# Engineering a nanobody against the HigA antitoxin

The target is a HigA family protein from Pseudomonadota, the antidote component of a bacterial toxin–antitoxin module. Its binding site combines a loop near the N-terminus with two helical stretches, one bearing acidic side chains and the other a mixture of nonpolar and amide side chains.

Target sequence: MRMFNPAHPGEVLRDIISEFKINEVADKLGVTRVTLSRILNAKTSVTPEMAMRLSKLLPNTSPNLWLNMQAQYDLWHLEQGKQFDVQPLYATNTQLATDSH

Starting nanobody sequence: EVQLVESGGGLVQPGRSLTLSCAASGFDVRDNEMGWYRQAPGKQRELVAAIFLSYTRYADSVKGRFTISRDNAKNSIYLQMNSLRPEDTALYYCAAMNFDELEDYWGQGTQVTVSS

Computed backbone of the complex, before any changes:
Amino acid sequence: MRMFNPAHPGEVLRDIISEFKINEVADKLGVTRVTLSRILNAKTSVTPEMAMRLSKLLPNTSPNLWLNMQAQYDLWHLEQGKQFDVQPLYATNTQLATDSH
Amino acid sequence: EVQLVESGGGLVQPGRSLTLSCAASGFDVRDNEMGWYRQAPGKQRELVAAIFLSYTRYADSVKGRFTISRDNAKNSIYLQMNSLRPEDTALYYCAAMNFDELEDYWGQGTQVTVSS
């Protein structure tokens, strides 16, 4: 059972930093204000590099926390809007996953 | 083991208030996104409110009327529901998401019915 309509990690970050100035946070992260603002407004994804930077800035968080929030957001929104015409490579009763090495 | 136990549901008249409670065990509510979801008959389950770290989020239909809160000492979350309307009638679920482990947990739900 999955959470529905998950938050973008930028929305969580915006709330965490709400008492700080955005340009000061961007400076501490080592990114431009524009780069940070795009994430805060859910216009771009949190990348692995950004997740690492965020976990150093906010030491009670991990890179996995930020990346997994982003993944949950992306998967849910993709499921709402798209169908994929991809056929199975195998029948579902095949244990091919153990043979892929 | 992880448990989420909701309470506080019931039958109330329109315009009245109700407080839902969710007691968590087996994990720390501080380490998870905690939330309230609802499902009316024939409808999809929808987010009502969520809290994670300092971030709170609400469905547009409940903003200004509902408030989520967390009590770390009691390992619990609450939903204060004010100015209740018939369309708030639903089964209300407590849920938890741990983003480090990619695990989510759900309660059994508590029924809220708003009617004359």

All structures and binding effects described here are inferred by computation, not observed in experiments. Residues are numbered sequentially along each chain, without an antibody numbering scheme. Each trial alters the template, meaning the best nanobody so far.

## Trial 1: F99V

The CDR3 change F99V is predicted to impair binding severely. The binder's Phe99 rests against target Leu65, Asn68 and Met69, with a backbone hydrogen bond to Asn68. Valine is also nonpolar, but probably too short to cover this helical surface. The variant cannot be placed reliably, so its contacts are unknown.

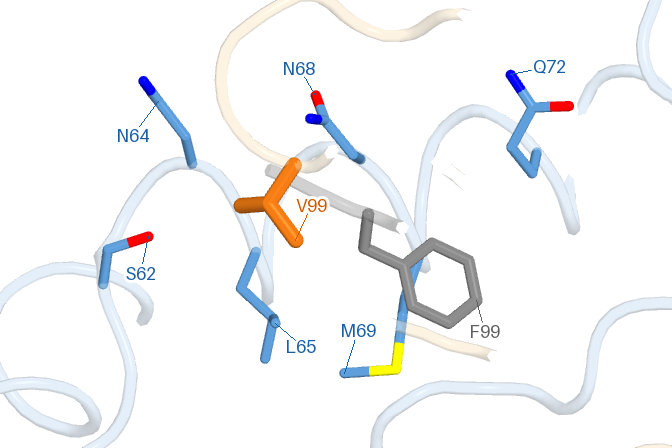
F99V is shown with the old side chain in gray, the new one in orange, and target Ser62, Asn64, Leu65, Asn68, Met69 and Gln72 in blue. Each close-up shows one of several predicted models, with close polar atoms joined by dashes; the text follows the consensus of the predictions, so the two can differ.

## Trial 2: E33M/S54H/R57W

With E33M/S54H/R57W, predicted binding is weaker. In the template, Glu33 of CDR1 touches target Met3. In CDR2, Ser54 hydrogen-bonds to target Asp15, while Arg57 bonds to the backbone of target Asn5 and lies against Pro6 and Ala7. Bulkier rings may disrupt these bonds, but no dependable pose emerges, and no single change can be blamed.

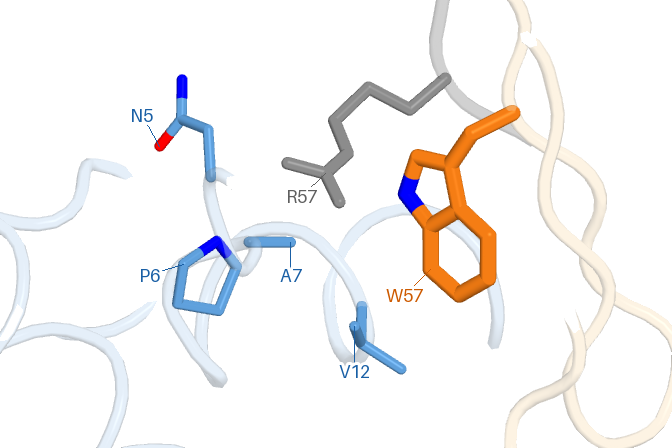
R57W is shown beside target Asn5, Pro6, Ala7 and Val12.

## Trial 3: F99Y

F99Y is predicted to improve binding greatly. Tyr99 preserves the packing against target Leu65, Asn68 and Met69 and the backbone hydrogen bond, and it also reaches Gln72. Elsewhere, framework Arg45 gains contact with target Met1. Tyrosine plausibly suits this patch because its ring covers the nonpolar part while its hydroxyl extends toward a polar edge. This variant becomes the template.

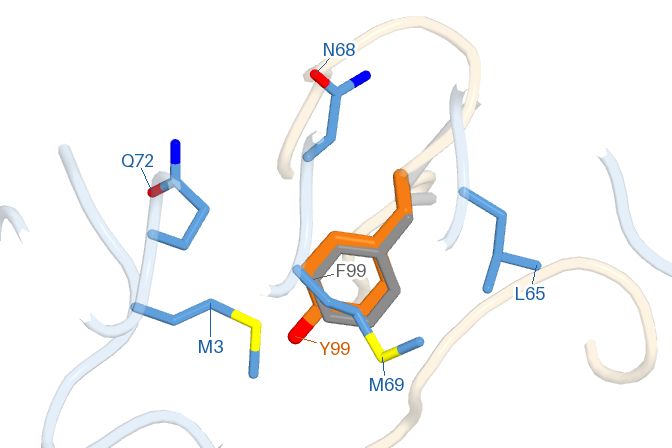
F99Y appears among target Met3, Leu65, Asn68, Met69 and Gln72.

## Trial 4: D100L

D100L leaves predicted binding essentially unchanged. This CDR3 position gives up a hydrogen bond to target Ser62 and instead packs against Asn64 and Leu65. Binder Tyr37 and Asp104 gain bonds to the backbone of target Phe4 and Arg2, respectively, and binder Met97 meets target Gln72. Gains and losses seem to balance, and the template keeps Asp100.

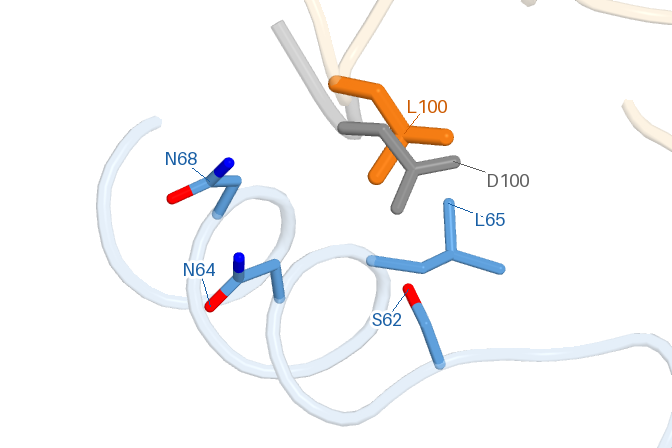
D100L is drawn with target Ser62, Asn64, Leu65 and Asn68.

## Trial 5: L102G

Predicted binding is weaker with L102G. Leu102 in CDR3 leans on target Asn68 and Gln72, whereas glycine only grazes Asn68. Removing the side chain probably costs useful packing and may also make the loop more flexible.

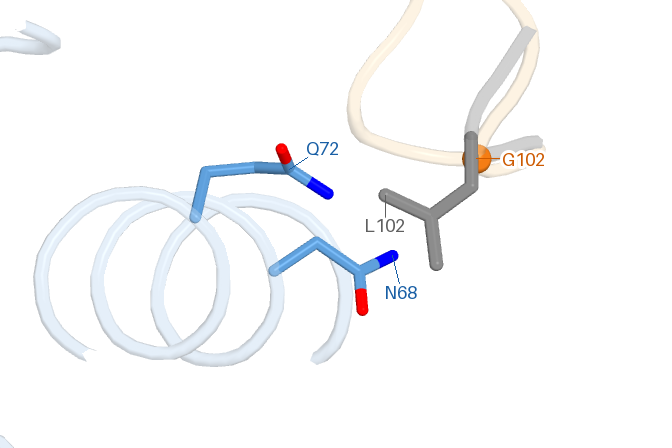
L102G is shown next to target Asn68 and Gln72.

## Trial 6: S54D/Y99F/D104Y

Together, S54D/Y99F/D104Y are predicted to impair binding greatly. Asp54 loses serine's hydrogen bond to target Asp15 and brings a like charge near it, while Phe99 gives up target Gln72. Tyr104 in CDR3 packs along target Met1, Arg2 and Met3 and bonds to Gln72, where aspartate merely brushed Met1. Binder Met97 also reaches Gln72, yet these additions do not compensate. Undoing trial 3 is probably costly, although the shares of the other changes are unknown.

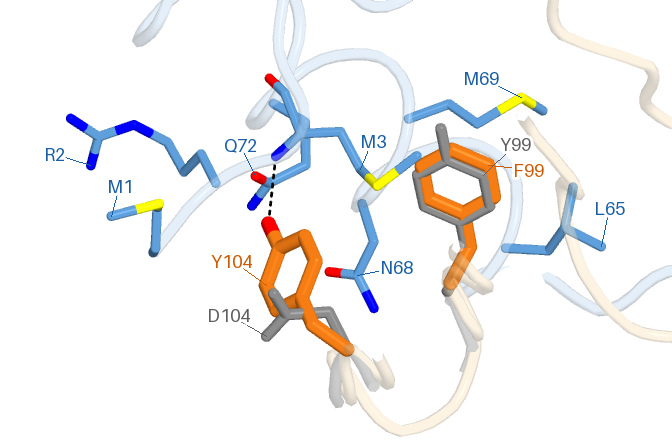
Y99F and D104Y appear with target Met1, Arg2, Met3, Leu65, Asn68, Met69 and Gln72.

## Trial 7: S54R/Y55N/Y99M

For S54R/Y55N/Y99M, predicted binding is much weaker. The template's Tyr55, in CDR2, lies across target Ala7, Glu11, Val12 and Asp15, with a backbone hydrogen bond to Asp15. The variant removes this ring and that of Tyr99, and replaces the small Ser54 with a long side chain. Losing aromatic packing on both helical stretches is a plausible cause, but the modelled complex is too uncertain to confirm it.

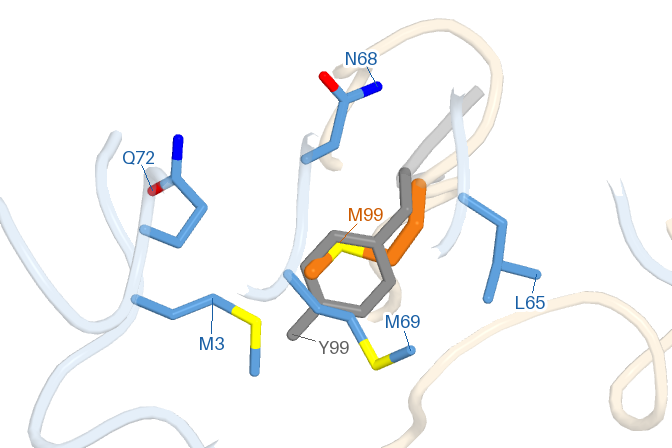
Y99M is drawn among target Met3, Leu65, Asn68, Met69 and Gln72.

## Trial 8: T56I

The CDR2 change T56I is predicted to improve binding. Neither threonine nor isoleucine makes lasting contact with the target here. However, neighboring Tyr55 gains a hydrogen bond to target Glu11, while binder Arg45 leaves target Met1. The benefit may be indirect, with isoleucine subtly adjusting how CDR2 sits. Ile56 joins Tyr99 in the template.

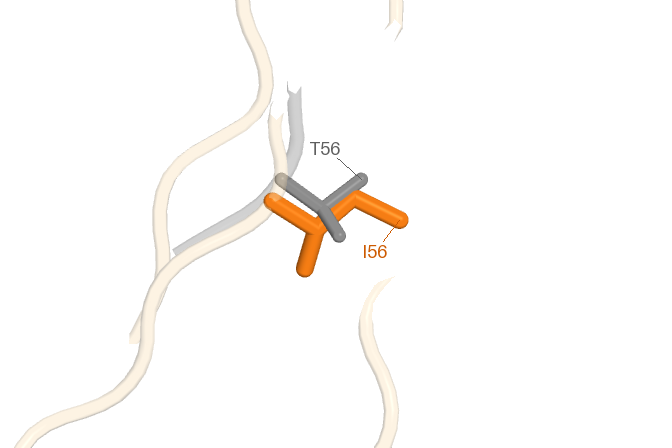
T56I is shown with no target residue near enough to draw.

## Trial 9: L102P

L102P is predicted to impair binding. Proline maintains contact with target Asn68 but loses Gln72. Its ring may constrain CDR3, although the similar result with glycine suggests a simpler explanation: neither replacement has leucine's reach.

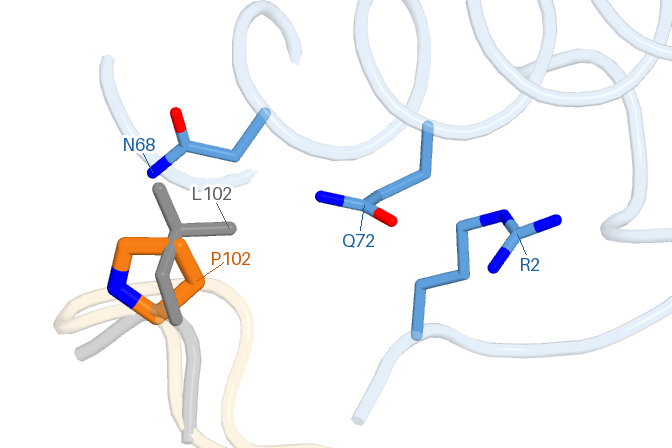
L102P appears beside target Arg2, Asn68 and Gln72.

## Trial 10: S54M

Predicted binding becomes much weaker with S54M. Methionine finds nonpolar contact with target Ile16 but cannot reproduce serine's hydrogen bond to Asp15. The binder's adjacent Tyr55 also loses its bonds to target Glu11 and Asp15. The longer side chain seems to unsettle the polar network around it.

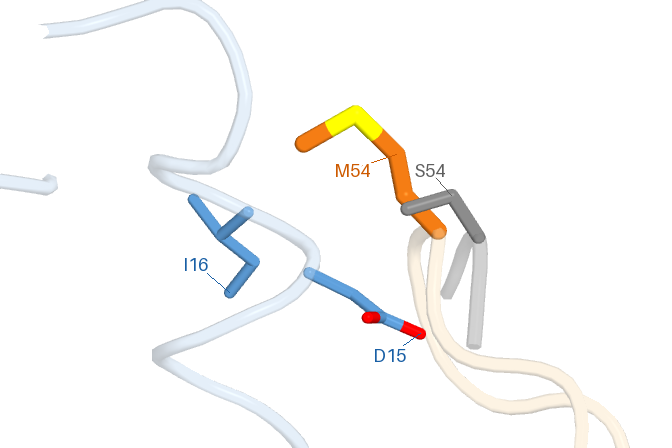
S54M is shown with target Asp15 and Ile16.

## Trial 11: R57Y

R57Y is predicted to impair binding sharply. Arginine bonds to the backbone of target Asn5 and packs against Pro6 and Ala7, whereas tyrosine scarcely reaches Asn5. Binder Ser54 and Tyr55 also lose their hydrogen bonds to the acidic helix, although Arg45 regains target Met1. A rigid ring appears to be a poor substitute for arginine's long, flexible hydrogen-bond donor.

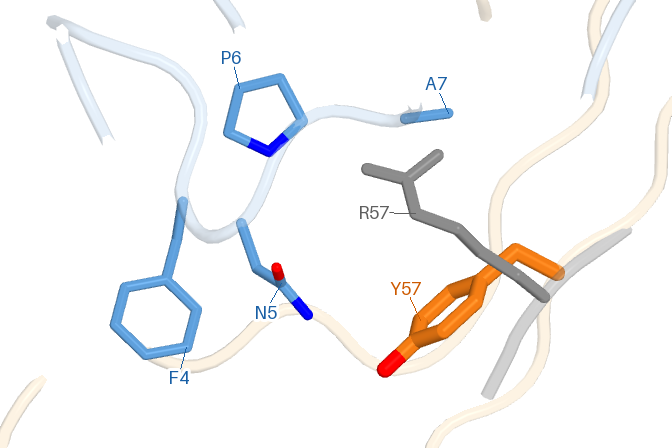
R57Y is drawn alongside target Phe4, Asn5, Pro6 and Ala7.

## Trial 12: Y55L/Y99N/D104L

With Y55L/Y99N/D104L, predicted binding is far weaker. Leu55 lacks the hydroxyl to bond with target Glu11, and Asn99 offers little nonpolar surface to target Leu65 and Met69. The template's Asp104 only skims target Met1 and Arg2. The missing tyrosines are therefore the likelier cause, but the changes are not separated and the variant has no reliable binding geometry.

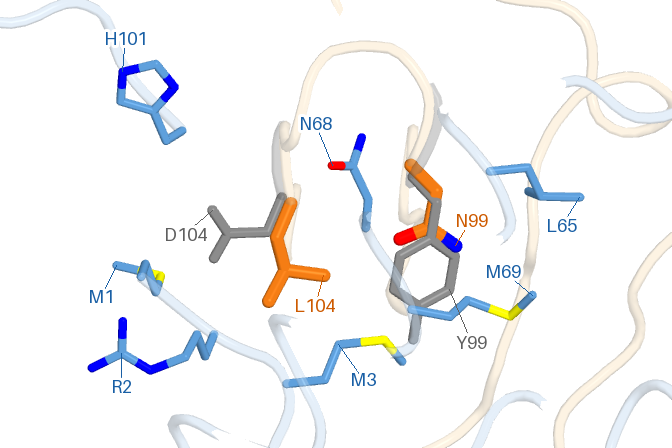
Y99N and D104L appear with target residues including Met1, Arg2, Met3, Leu65, Asn68 and Met69.

## Trial 13: M97L/D100L/E103A

With M97L/D100L/E103A, all in CDR3, predicted binding is stronger. Position 97 shifts its packing from target Met3 to Phe4, and Leu100 trades the bond to target Ser62 for contact with Asn64 and Leu65. Position 103 has no persistent contact before or after.

Contacts along the target's N-terminal loop also rearrange. Binder Glu33 meets Phe4 and bonds to the Ala7 backbone, and binder Tyr37 bonds to the Asn5 backbone. Meanwhile, binder Tyr37, Arg45 and Arg57 release Met3, Phe4 and Pro6, respectively. D100L alone was neutral on an earlier template, so the gain probably involves the other changes or the combination. All three enter the template.

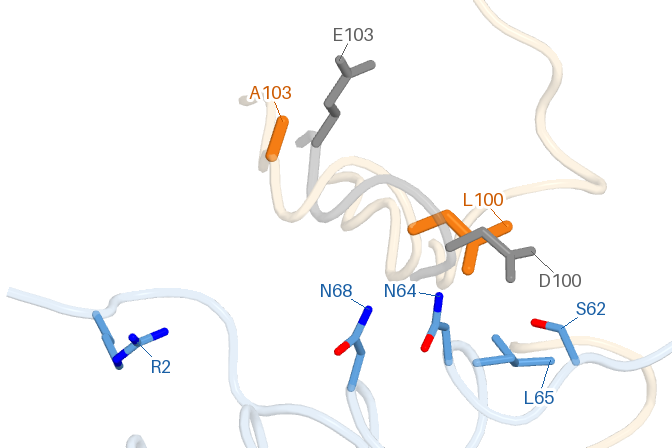
D100L and E103A are shown with target Arg2, Ser62, Asn64, Leu65 and Asn68.

## Trial 14: L53K

The CDR2 change L53K is predicted to impair binding greatly. Leucine only lightly touches target Val12 and Ile16, and lysine just brushes Asn60, so direct contacts explain little. A charge near this nonpolar patch may shift the binder. Consistent with a shift, its Glu33 loses target Phe4, Tyr37 loses the bond to target Asn5, Arg45 moves from target Met3 to Phe4, and Leu97 picks up Met3.

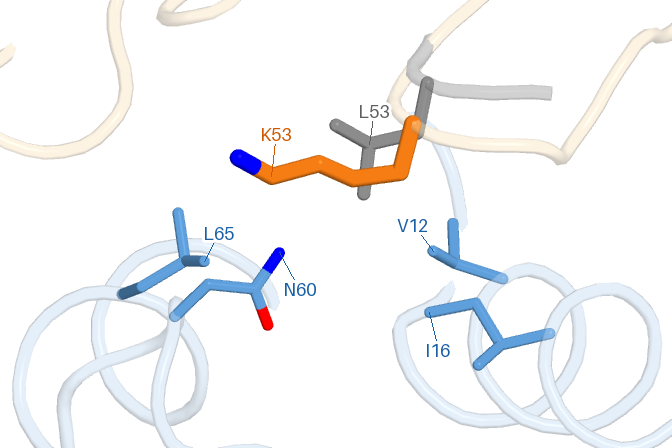
L53K is drawn with target Val12, Ile16, Asn60 and Leu65.

## Trial 15: E33W/S54T/Y55S

Predicted binding is much weaker for E33W/S54T/Y55S. Tryptophan adds bulk where Glu33 fits against target Phe4 and bonds to the Ala7 backbone. Serine removes the Tyr55 ring that spans target Ala7, Glu11, Val12 and Asp15, while Thr54 retains a hydroxyl. No trustworthy pose is obtained, and this trial alone cannot apportion the loss.

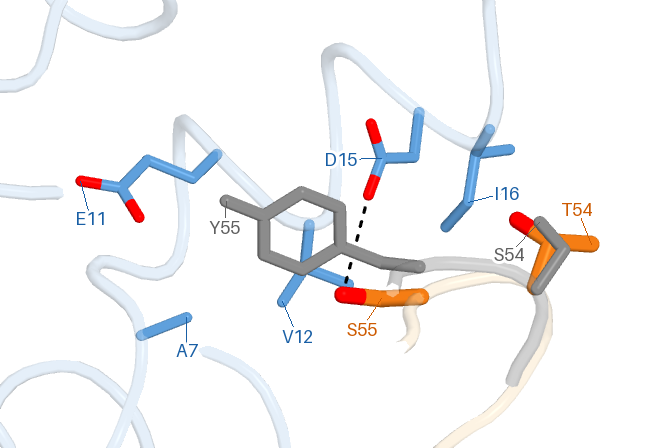
Y55S and S54T appear beside target Ala7, Glu11, Val12, Asp15 and Ile16.

## Trial 16: S54T

On its own, S54T leaves predicted binding about the same. Threonine preserves the hydrogen bond to target Asp15, and its extra methyl group seems to be tolerated. This points to E33W, Y55S or the combination as the source of the loss in trial 15. The template retains Ser54.

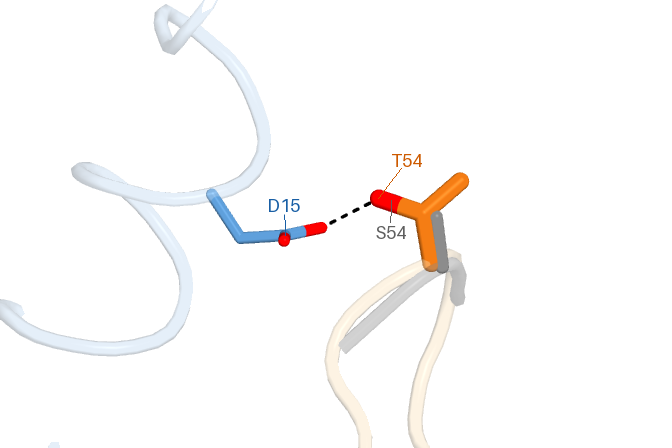
S54T is shown next to target Asp15.

## Trial 17: R57S

R57S makes predicted binding far weaker. Serine holds no stable contact with the target, forfeiting arginine's bond to the Asn5 backbone and its packing against Ala7. Binder Glu33 and Tyr37 also lose their bonds to that loop, and Glu33 leaves target Phe4, though Tyr37 regains target Met3. Taken with R57Y, this suggests that arginine helps hold neighboring interactions in place.

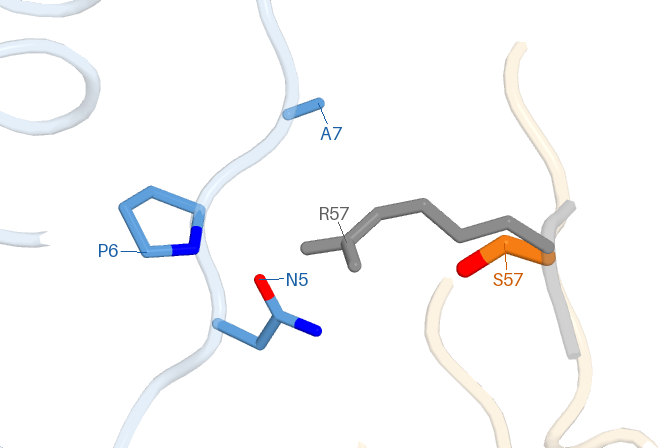
R57S is drawn beside target Asn5, Pro6 and Ala7.

## Trial 18: L102K

L102K is predicted to impair binding severely. Lysine has the length that glycine and proline lack, but it is charged and unbranched, and may not reproduce leucine's fit against target Asn68 and Gln72. The explanation is tentative because the variant's position on the target is uncertain.

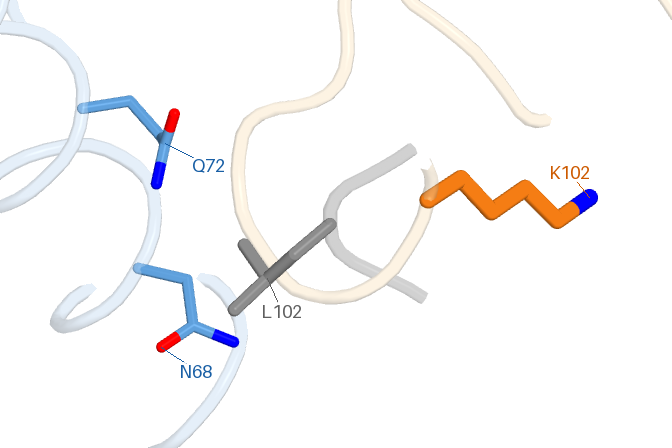
L102K is laid onto the earlier design's pose, beside target Asn68 and Gln72.

## The resulting design

The best design is the template from trial 13, carrying T56I/M97L/F99Y/D100L/E103A. Its predicted binding is much stronger than that of the starting nanobody, and its interface is modelled with confidence.

Final sequence: EVQLVESGGGLVQPGRSLTLSCAASGFDVRDNEMGWYRQAPGKQRELVAAIFLSYIRYADSVKGRFTISRDNAKNSIYLQMNSLRPEDTALYYCAALNYLELADYWGQGTQVTVSS

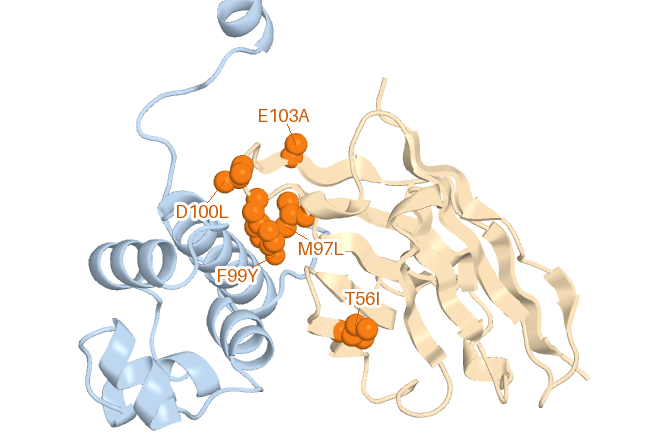
The whole final complex shows the target in pale blue and the binder in pale orange, with side chains that differ from the start as orange spheres.

## What this target wants from a binder

Against the target helix bearing Leu65, Asn68, Met69 and Gln72, the predictions favor tyrosine at binder position 99 and leucine at 102. Against the acidic helix, they favor a small hydroxyl side chain at 54, either serine or threonine, to bond with target Asp15. Binder Tyr55 also appears important there, although it is only replaced alongside other changes. Binder Phe52, never varied, bridges the two helices.

Along the target's N-terminal loop, the predictions favor hydrogen bonds to the backbone, made by binder Arg57 with support from Glu33 and Tyr37, while binder Leu97 and Trp106 pack against target Phe4. Isoleucine is favored at binder position 56 despite lacking steady contact, whereas Leu97, Leu100 and Ala103 are supported only as a group.

The predictions argue against a small aliphatic residue at 99, a long nonpolar one at 54, replacing Arg57, shortening Leu102, and placing lysine at 53 or 102. Added contacts appear most useful when they leave the existing aromatic packing and CDR2 hydrogen bonds intact.